Target, a CRM domain-containing protein from Pseudomonadota: MPVALDKTTRLSLKKQAHHLKPIVQSGAAGLSDAVLAEIDRALTDHELVKVKLVADDKAAFKADVEQACEAMDAVCVQQIGRTATLYRPNPDKGDD

Starting antibody Fv (H: marks the heavy chain and L: the light, each numbered sequentially): VH: EVQLVQSGAEVKKPGESLKISCKGSGYDFDDALLGWVRQMPGKGLEWMGMIFPGIDYTRYSPSFQGQVTISADKSITTAYLQWSSLKASDTAMYYCARRKDEEYFSYYDPWGQGTLVTVSS VL: DIVMTQTPLSSPVTLGQPASISCRSSQSLLLSNGDTSLSWLQQRPGQPPRLLIYKLSNRASGVPDRFSGSGAGTDFTLKISRVEAEDVGVYYCMQARKLRATFGGGTKVEIK

Predicted starting complex, target first:
């Protein structure tokens, strides 16, 4: 299940997202398993990840973001243009 | 023709290590997810984890995290499932299956023939 | 996780008669493009699972047309219009909407 975010946490993540560059980008095939695997690894490594998705229109883009979040139990904290910032905490990453 | 060929049946004792294999052919091994599935005697199917060989990325079911190791050798298009110390409760049939994607939708085809692992004193 | 629940657990059927297997998911399997992310597998005695139906209703290569899948949202059905001896085995529904796939508990079809 994706994490539930309170308002304060969501605002903090949006602020952090401002400094991110997209590190995963879909191609013409859209949300292939290869792209999903890339996003899943990025979320595991970084928890907060900006992605850029190729989509025909704004509605298709929103649908793709929803699909990705559902597939990976992530939360979308921000969408700007054809980019989305996704969040999934990794409890193992926070421990040393 | 797309095929997944698994290594042969194993009879082991508790505490022994084991590495079983799944060789893929007829498709781009690096560009598809390959899953491992356990079937305990008389029971249903359980997803154990997967590997995406192209980026050497693995994901495990929480129940199997730390219990097994999934890996691959891209040069011989082979995936592996490995135990460092087998338990009697590891007795099961183990399948590999390729996750094939079509746009948003994915499904598992083909399946390997299975590897029976028997762990007994 | 998406929980997949199958009924019945066992379906004894007379040769040549129909069989119907139900599967229910704890979450919708409807995708944003209108497709449904539901597959059916067949496992004959002593054999590995085999893909039977994908994308709700599409038969995999080599699957006879007596097999059909249907459903919507969270409720799905596999039908065999006329059961043959070779159809004996266990049938599983499966979702791969998430990277972590989950399976139904299986339905055993056998000739009575």
């Amino acid at each position: 299940m994706p994490v539930a975010l309170d308002k304060t946490t969501r605002l903090s993540l949006k602020k952090q997202a401002h400094h991110l560059k997209p590190i995963v980008q879909s191609g013409a095939a859209g949300l292939s398993d290869a792209v999903l695997a890339e996003i899943d690894r990025a979320l595991t490594d970084h928890e907060l990840v900006k992605v850029k998705l190729v989509a025909d229109d704004k509605a298709a883009f929103k649908a793709d973001v929803e699909q990705a979040c559902e597939a990976m139990d992530a939360v979308c904290v921000q969408q700007i243009g054809r980019t989305a910032t996704l969040y999934r905490p990794n409890p193992d990453k926070g421990d040393d | 023709e797309v095929q997944l060929v698994q290594s042969g049946a194993e009879v082991k004792k508790p505490g022994e290590s084991l590495k079983i294999s799944c060789k893929g052919s007829g498709y781009d091994f690096d560009d598809a997810l390959l899953g491992w599935v356990r079937q305990m005697p008389g029971k249903g199917l359980e997803w154990m984890g997967m590997i995406f060989p192209g980026i050497d990325y693995t994901r495990y079911s929480p129940s199997f995290q730390g219990q097994v190791t999934i890996s691959a050798d891209k040069s011989i298009t082979t995936a592996y499932l490995q135990w460092s110390s087998l338990k009697a409760s590891d007795t099961a049939m183990y399948y590999c299956a390729r996750r094939k994607d079509e746009e948003y939708f994915s499904y598992y085809d083909p399946w390997g023939q299975g590897t029976l692992v028997t762990v007994s004193s | 996780d998406i929980v997949m629940t199958q009924t019945p657990l066992s379906s004894p059927v007379t040769l040549g008669q129909p069989a119907s297997i139900s599967c229910r998911s704890s979450q919708s399997l409807l995708l944003s493009n209108g497709d449904t992310s539901l597959s059916w597998l067949q496992q004959r005695p002593g054999q590995p699972p085999r893909l039977l139906i994908y994308k709700l209703s599409n038969r995999a290569s080599g699957v006879p047309d007596r097999f059909s899948g249907s459903g919507a949202g969270t409720d799905f059905t596999l039908k065999i219009s006329r059961v043959e001896a070779e159809d004996v085995g266990v049938y599983y529904c499966m979702q791969a909407r998430k990277l972590r796939a989950t399976f139904g508990g299986g339905t055993k079809v056998e000739i009575k």

All structures and binding changes here are computed predictions, not laboratory measurements.

## Trial 1: CDR-H1

True or false: compared with the starting design, H:A32H changes binding very little.

Prediction: False; binding improves. H:Ala32 has no steady contact with the target, and the larger histidine only grazes target Asp33. The benefit may be indirect: H:Leu33 gains a backbone hydrogen bond to Asp33 and H:Phe52 packs against it, although H:Arg99 and H:Ser106 each lose a contact there. This variant becomes the parent sequence, on which further swaps are made.

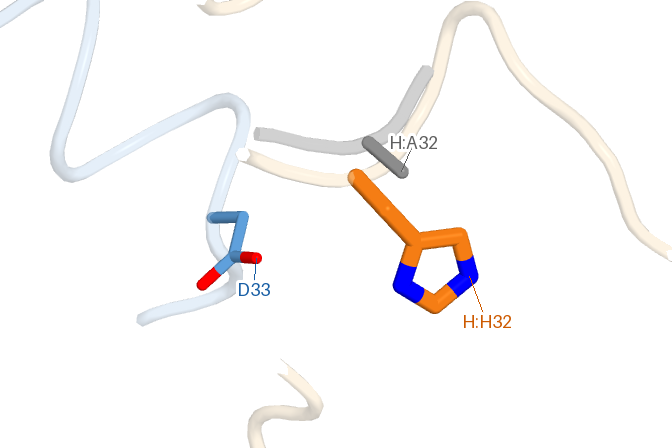
H:A32H beside target Asp33, with the old side chain gray, the new one orange and the target blue. Only one of the repeated predictions is pictured each time, with dashes for its possible hydrogen bonds; the text follows the consensus of the predictions, so the two can differ.

## Trial 2: CDR-H1 and CDR-L3

Should we expect H:D31N/L:L99K to leave binding intact, or change it?

Prediction: Change it, much for the worse. In the parent sequence, H:Asp31 only brushes target Asp33, while L:Leu99 rests against target Asp40 and Met72 and shares a backbone hydrogen bond with Ala71. The variant cannot be placed reliably on the target. Putting a charge in the leucine's packed position is a plausible cause, but neither swap is tested alone. Both are dropped.

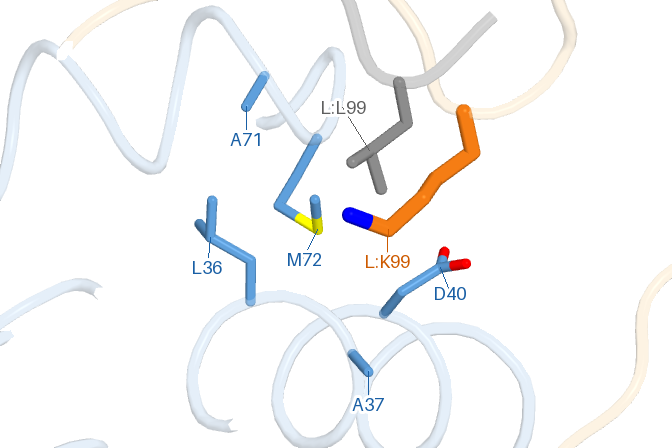
L:L99K with target Leu36, Ala37, Asp40, Ala71 and Met72.

## Trial 3: CDR-H2

Is binding enhanced by H:Y57S?

Prediction: No, diminished. H:Tyr57 lies across Ala37, Asp40 and Arg41 on a target helix and hydrogen-bonds to Asp40. Serine keeps a hydroxyl but scarcely reaches these residues, which suggests that the ring's length and surface matter. Tyrosine stays.

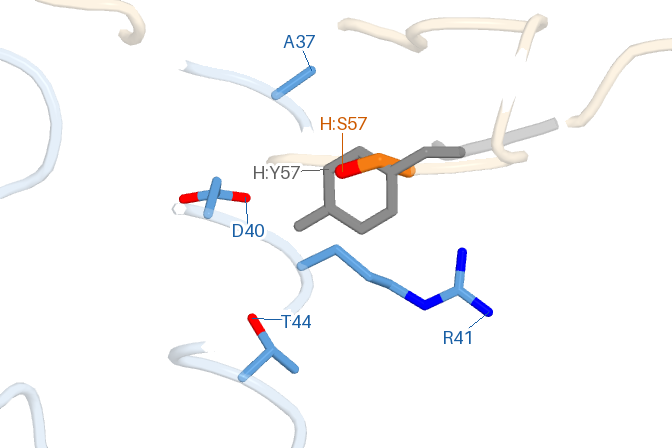
H:Y57S with target Ala37, Asp40, Arg41 and Thr44.

## Trial 4: CDR-H1 and CDR-H3

True or false: compared with the parent sequence, H:H32A/H:D101S changes binding very little.

Prediction: True. H:Asp101 hydrogen-bonds to the backbone of target Asp33 but brings two negative charges together. Serine removes that conflict and makes backbone hydrogen bonds with Asp33 and Ala34. Meanwhile, the histidine's light touch on Asp33 disappears, as do the contacts of H:Leu33 and H:Phe52 with it. The serine may be making up for the reversal of trial 1. Neither swap is kept.

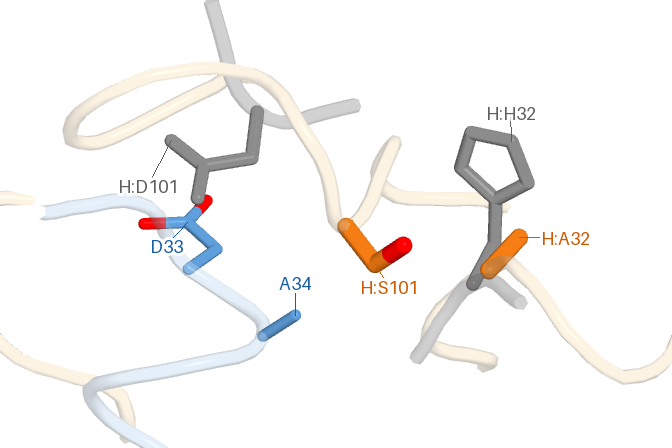
H:H32A/H:D101S with target Asp33 and Ala34, the old binder laid onto the new pose.

## Trial 5: CDR-H1

Should we expect H:L33F to leave binding intact, or change it?

Prediction: Change it, for the better. Like leucine, H:Phe33 packs against target Asp33 and makes a backbone hydrogen bond to it, but it also reaches Ala37. Alanine's small side chain leaves room on the helix for a flat ring, and covering that nonpolar spot probably explains the gain. The swap joins the parent sequence.

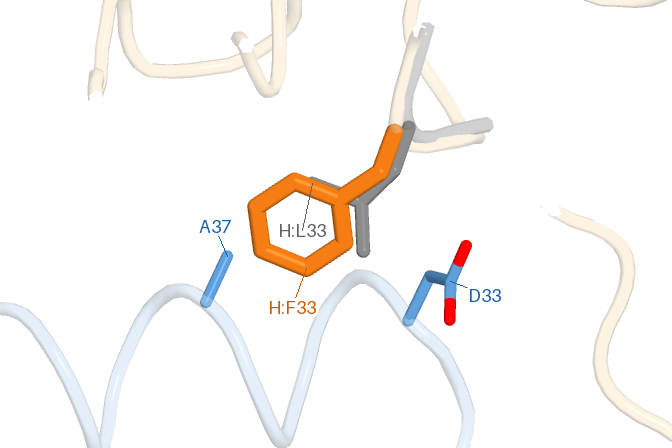
H:L33F with target Asp33 and Ala37.

## Trial 6: CDR-H3

Is binding enhanced by H:Y104T?

Prediction: No, essentially unaltered. H:Tyr104 hydrogen-bonds to Asp64 and leans on Gln67, both on a second target helix. The shorter threonine keeps only the Gln67 contact, so the bond to Asp64 appears dispensable. The parent sequence keeps tyrosine.

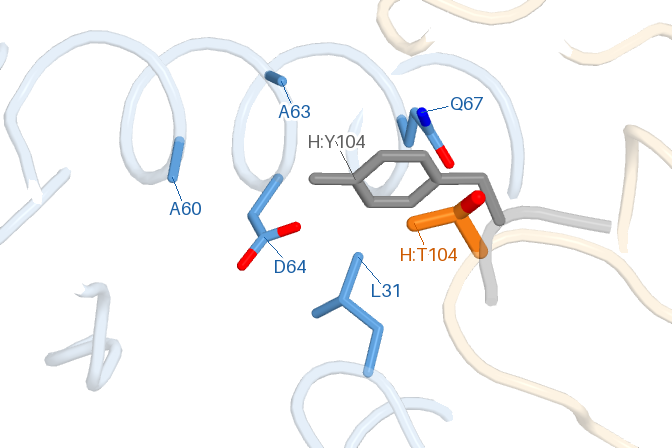
H:Y104T with target Leu31, Ala60, Ala63, Asp64 and Gln67.

## Trial 7: CDR-L3

True or false: L:R97K makes very little difference to binding.

Prediction: False; binding improves. L:Arg97 packs against target Glu70 and forms a salt bridge with it. Lysine retains the positive charge and the packing, but shows no salt bridge in this model, so the contacts do not explain the gain. The swap is carried forward.

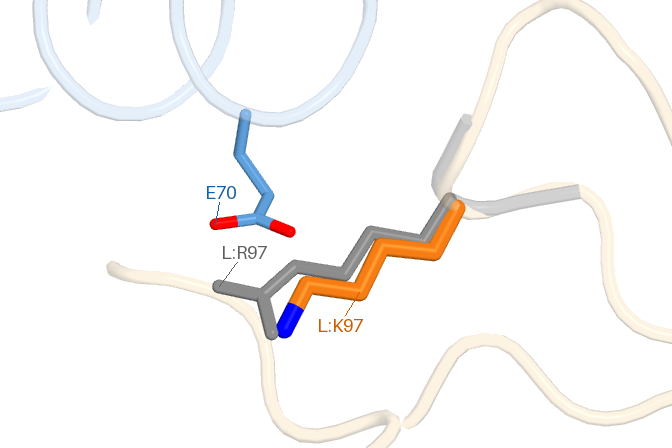
L:R97K beside target Glu70.

## Trial 8: Two swaps in CDR-H3

Should we expect H:R99Y/H:Y104K to leave binding intact, or change it?

Prediction: Change it, for the worse. Tyrosine replaces the salt bridge between H:Arg99 and target Asp33 with simple packing, and nearby H:Asp101 loses its hold on target Ser32 and Asp33. H:Lys104 trades tyrosine's hydrogen bond and packing for a salt bridge to target Asp64 and a backbone hydrogen bond to Gln67. The new charge pair may fail to repay the lost one, though this trial cannot separate the swaps. Both are discarded.

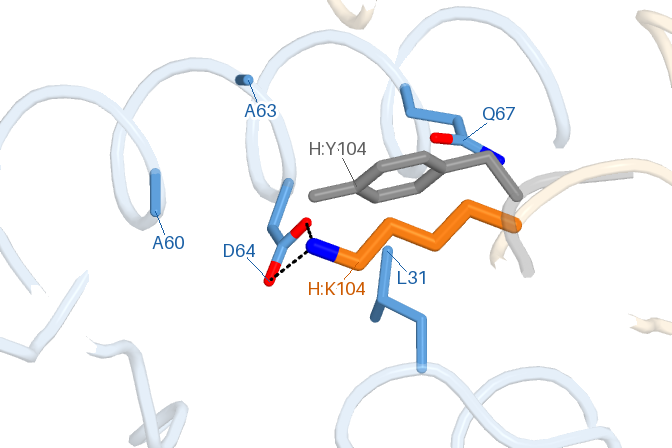
H:Y104K with target Leu31, Ala60, Ala63, Asp64 and Gln67.

## Trial 9: CDR-H3

Is binding enhanced by H:D101E?

Prediction: No, essentially unaltered. Glutamate gives up aspartate's packing against target Ser32 and Asp33 and its hydrogen bond to the Asp33 backbone, while still holding a negative charge near Asp33. Those contacts seem to be worth little, and lengthening the acid leaves the likely repulsion in place. The parent sequence is unchanged.

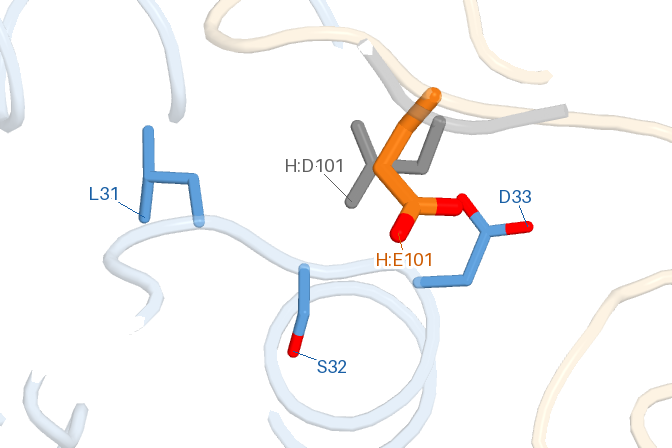
H:D101E with target Leu31, Ser32 and Asp33.

## Trial 10: CDR-H3

True or false: compared with the parent sequence, H:Y104Q changes binding very little.

Prediction: True. Glutamine preserves the hydrogen bond to target Asp64. It loses the ring's packing against Asp64 and Gln67, but touches target Leu31 and makes a backbone hydrogen bond to Gln67. As with threonine, the position appears to manage without an aromatic ring. The swap is not adopted.

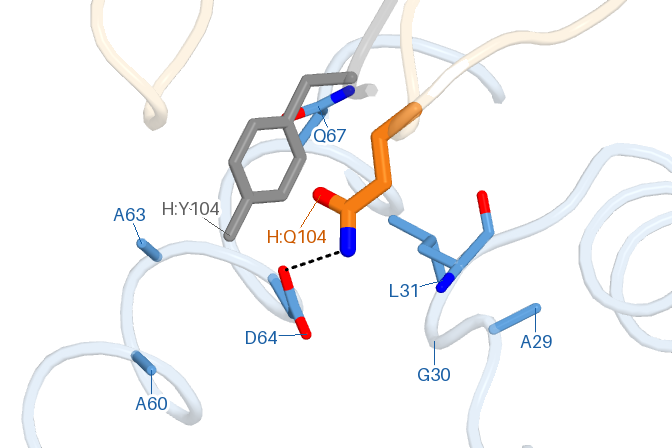
H:Y104Q with target residues including Leu31, Ala63, Asp64 and Gln67.

## Trial 11: CDR-L3

Should we expect L:K98Y to leave binding intact, or change it?

Prediction: Change it, greatly for the worse. L:Lys98 forms a salt bridge with Asp73 in a target loop and hydrogen-bonds to the backbone of Glu70. Tyrosine loses both, although it still lies against Asp73 and hydrogen-bonds to it and to the backbone of target Met1. Neutral hydrogen bonds seem a poor substitute for positive charge on this acidic patch. Lysine stays.

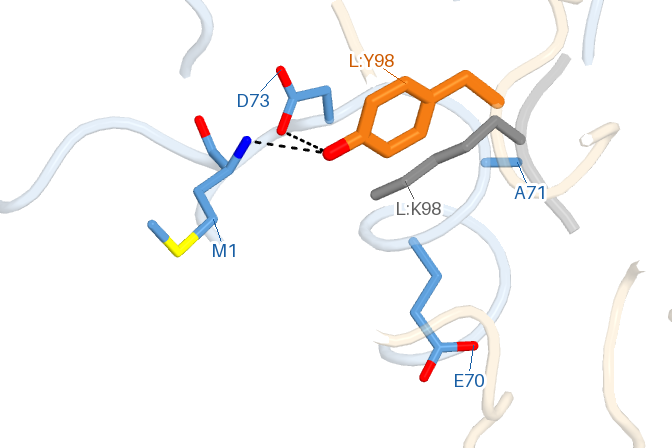
L:K98Y with target Met1, Glu70, Ala71 and Asp73.

## Trial 12: CDR-H2 and CDR-H3

Is binding enhanced by H:Y57D/H:Y104T?

Prediction: No, sharply diminished. H:Asp57 loses tyrosine's hydrogen bonds to target Asp40 and Thr44 and its packing against Arg41, and sets a negative charge beside Asp40. H:Thr104 lets go of target Asp64 and hydrogen-bonds to Gln67. Since H:Y104T alone is tolerated in the earlier parent sequence of trial 6, H:Y57D is the likelier cause, probably through both lost packing and repulsion. Neither is kept.

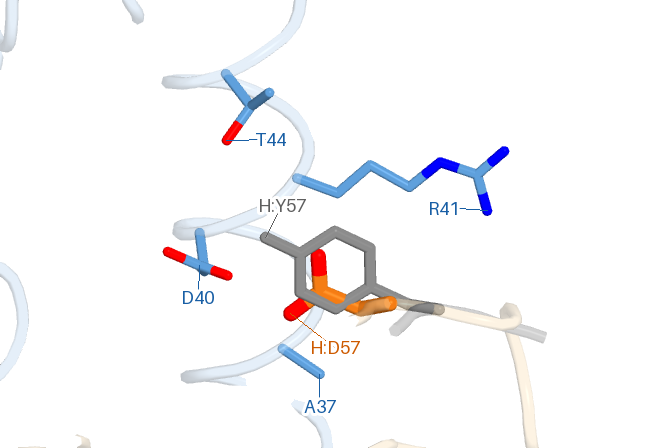
H:Y57D with target Ala37, Asp40, Arg41 and Thr44.

## Trial 13: CDR-H3

True or false: H:R99Y on its own changes binding very little.

Prediction: False; binding deteriorates severely. The swap removes the salt bridge to target Asp33, and no trustworthy bound structure emerges to show what tyrosine does instead. This points to H:R99Y as the harmful swap in trial 8, where H:Lys104 apparently cushions the loss, perhaps through its own salt bridge. Arginine remains.

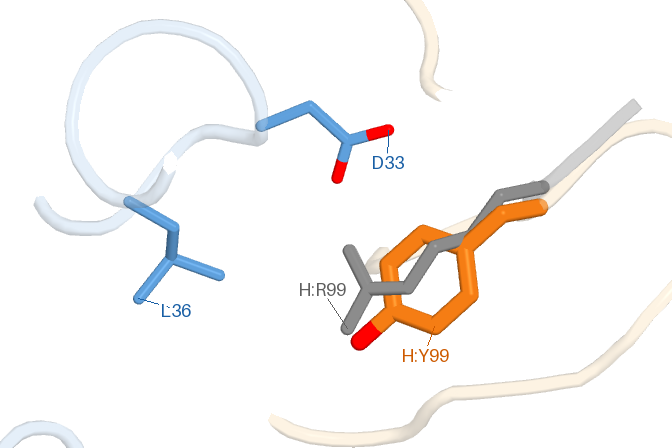
H:R99Y with target Asp33 and Leu36.

## Trial 14: CDR-H3 and CDR-L3

Should we expect H:D101S/L:R100S to leave binding intact, or change it?

Prediction: Change it, for the better. Where H:Asp101 holds a like charge against target Asp33, serine offers it a neutral hydrogen bond. Neither L:Arg100 nor its replacement makes steady contact with the target. Elsewhere, H:Tyr104 gains contacts with target Ala63 and Asp64, while H:Tyr57 loses its bond to Thr44. Relief of repulsion would fit trials 4 and 9, but an indirect contribution from L:R100S cannot be excluded. Both swaps are kept.

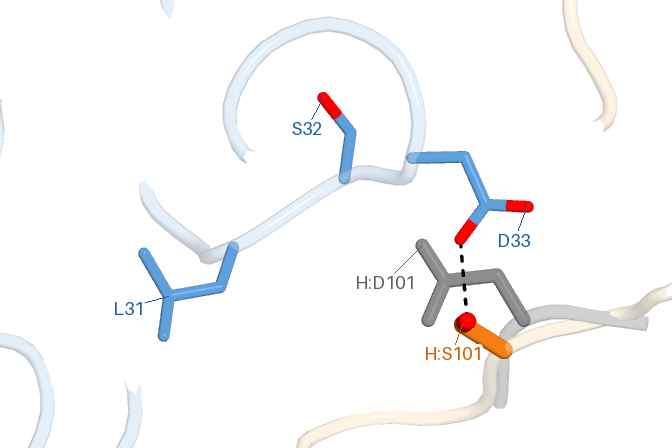
H:D101S with target Leu31, Ser32 and Asp33.

## Trial 15: CDR-H2 and CDR-L1

Is binding enhanced by H:F52I/L:S32G?

Prediction: No, diminished. H:Phe52 covers target Asp33, Ala34 and Ala37, whereas isoleucine misses Ala37. L:Ser32 sits against target Ala63 and makes a backbone hydrogen bond to Gln67, whereas glycine only skims Gln67. Contact thins on both helices, so either swap or both could be responsible. The parent sequence stands.

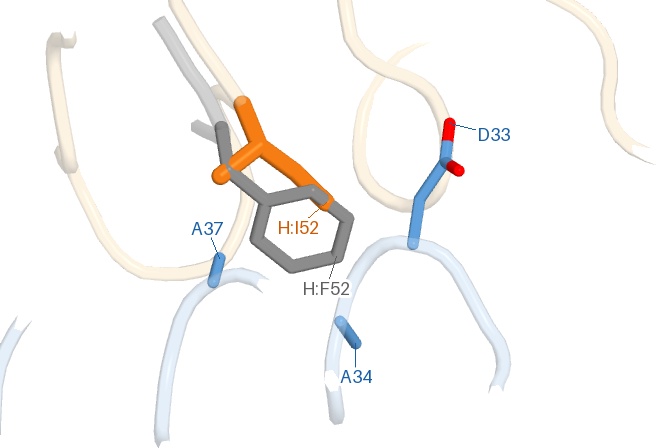
H:F52I with target Asp33, Ala34 and Ala37.

## The resulting design

The best design is that of trial 14, carrying H:A32H/H:L33F/H:D101S/L:R97K/L:R100S. It is predicted to bind far better than the starting antibody, with a confidently modelled interface.

Its sequence: VH: EVQLVQSGAEVKKPGESLKISCKGSGYDFDDHFLGWVRQMPGKGLEWMGMIFPGIDYTRYSPSFQGQVTISADKSITTAYLQWSSLKASDTAMYYCARRKSEEYFSYYDPWGQGTLVTVSS VL: DIVMTQTPLSSPVTLGQPASISCRSSQSLLLSNGDTSLSWLQQRPGQPPRLLIYKLSNRASGVPDRFSGSGAGTDFTLKISRVEAEDVGVYYCMQAKKLSATFGGGTKVEIK

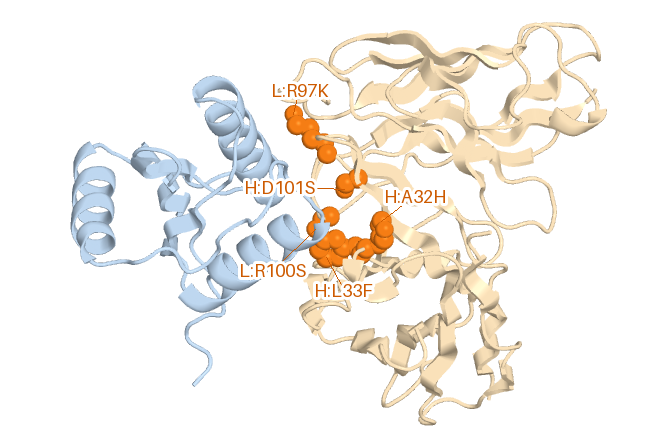
The whole final complex, with the target pale blue, the binder pale orange and side chains that differ from the start as orange spheres.

## What this target wants

The predictions favor positive side chains opposite the target's acids, above all H:Arg99 at Asp33 and L:Lys98 at Asp73. At target Glu70 they prefer L:Lys97 to arginine, for unclear reasons. Beside Asp33 they lean toward the small, neutral H:Ser101, though it is only tested alongside other swaps, and toward H:His32, whose effect seems indirect.

Along the target helix from Asp33 to Arg41, they favor aromatic rings: H:Phe33, H:Tyr57 and probably H:Phe52, all of which reach Ala37. The hydrophobic L:Leu99 also looks worth keeping against target Asp40 and Met72. H:Tyr104 is more forgiving, accepting threonine or glutamine near target Gln67.

The changes to avoid, on these predictions, are removing the positive charges facing Asp33 or Asp73, shrinking the rings over Ala37, and placing an acid next to target Asp40.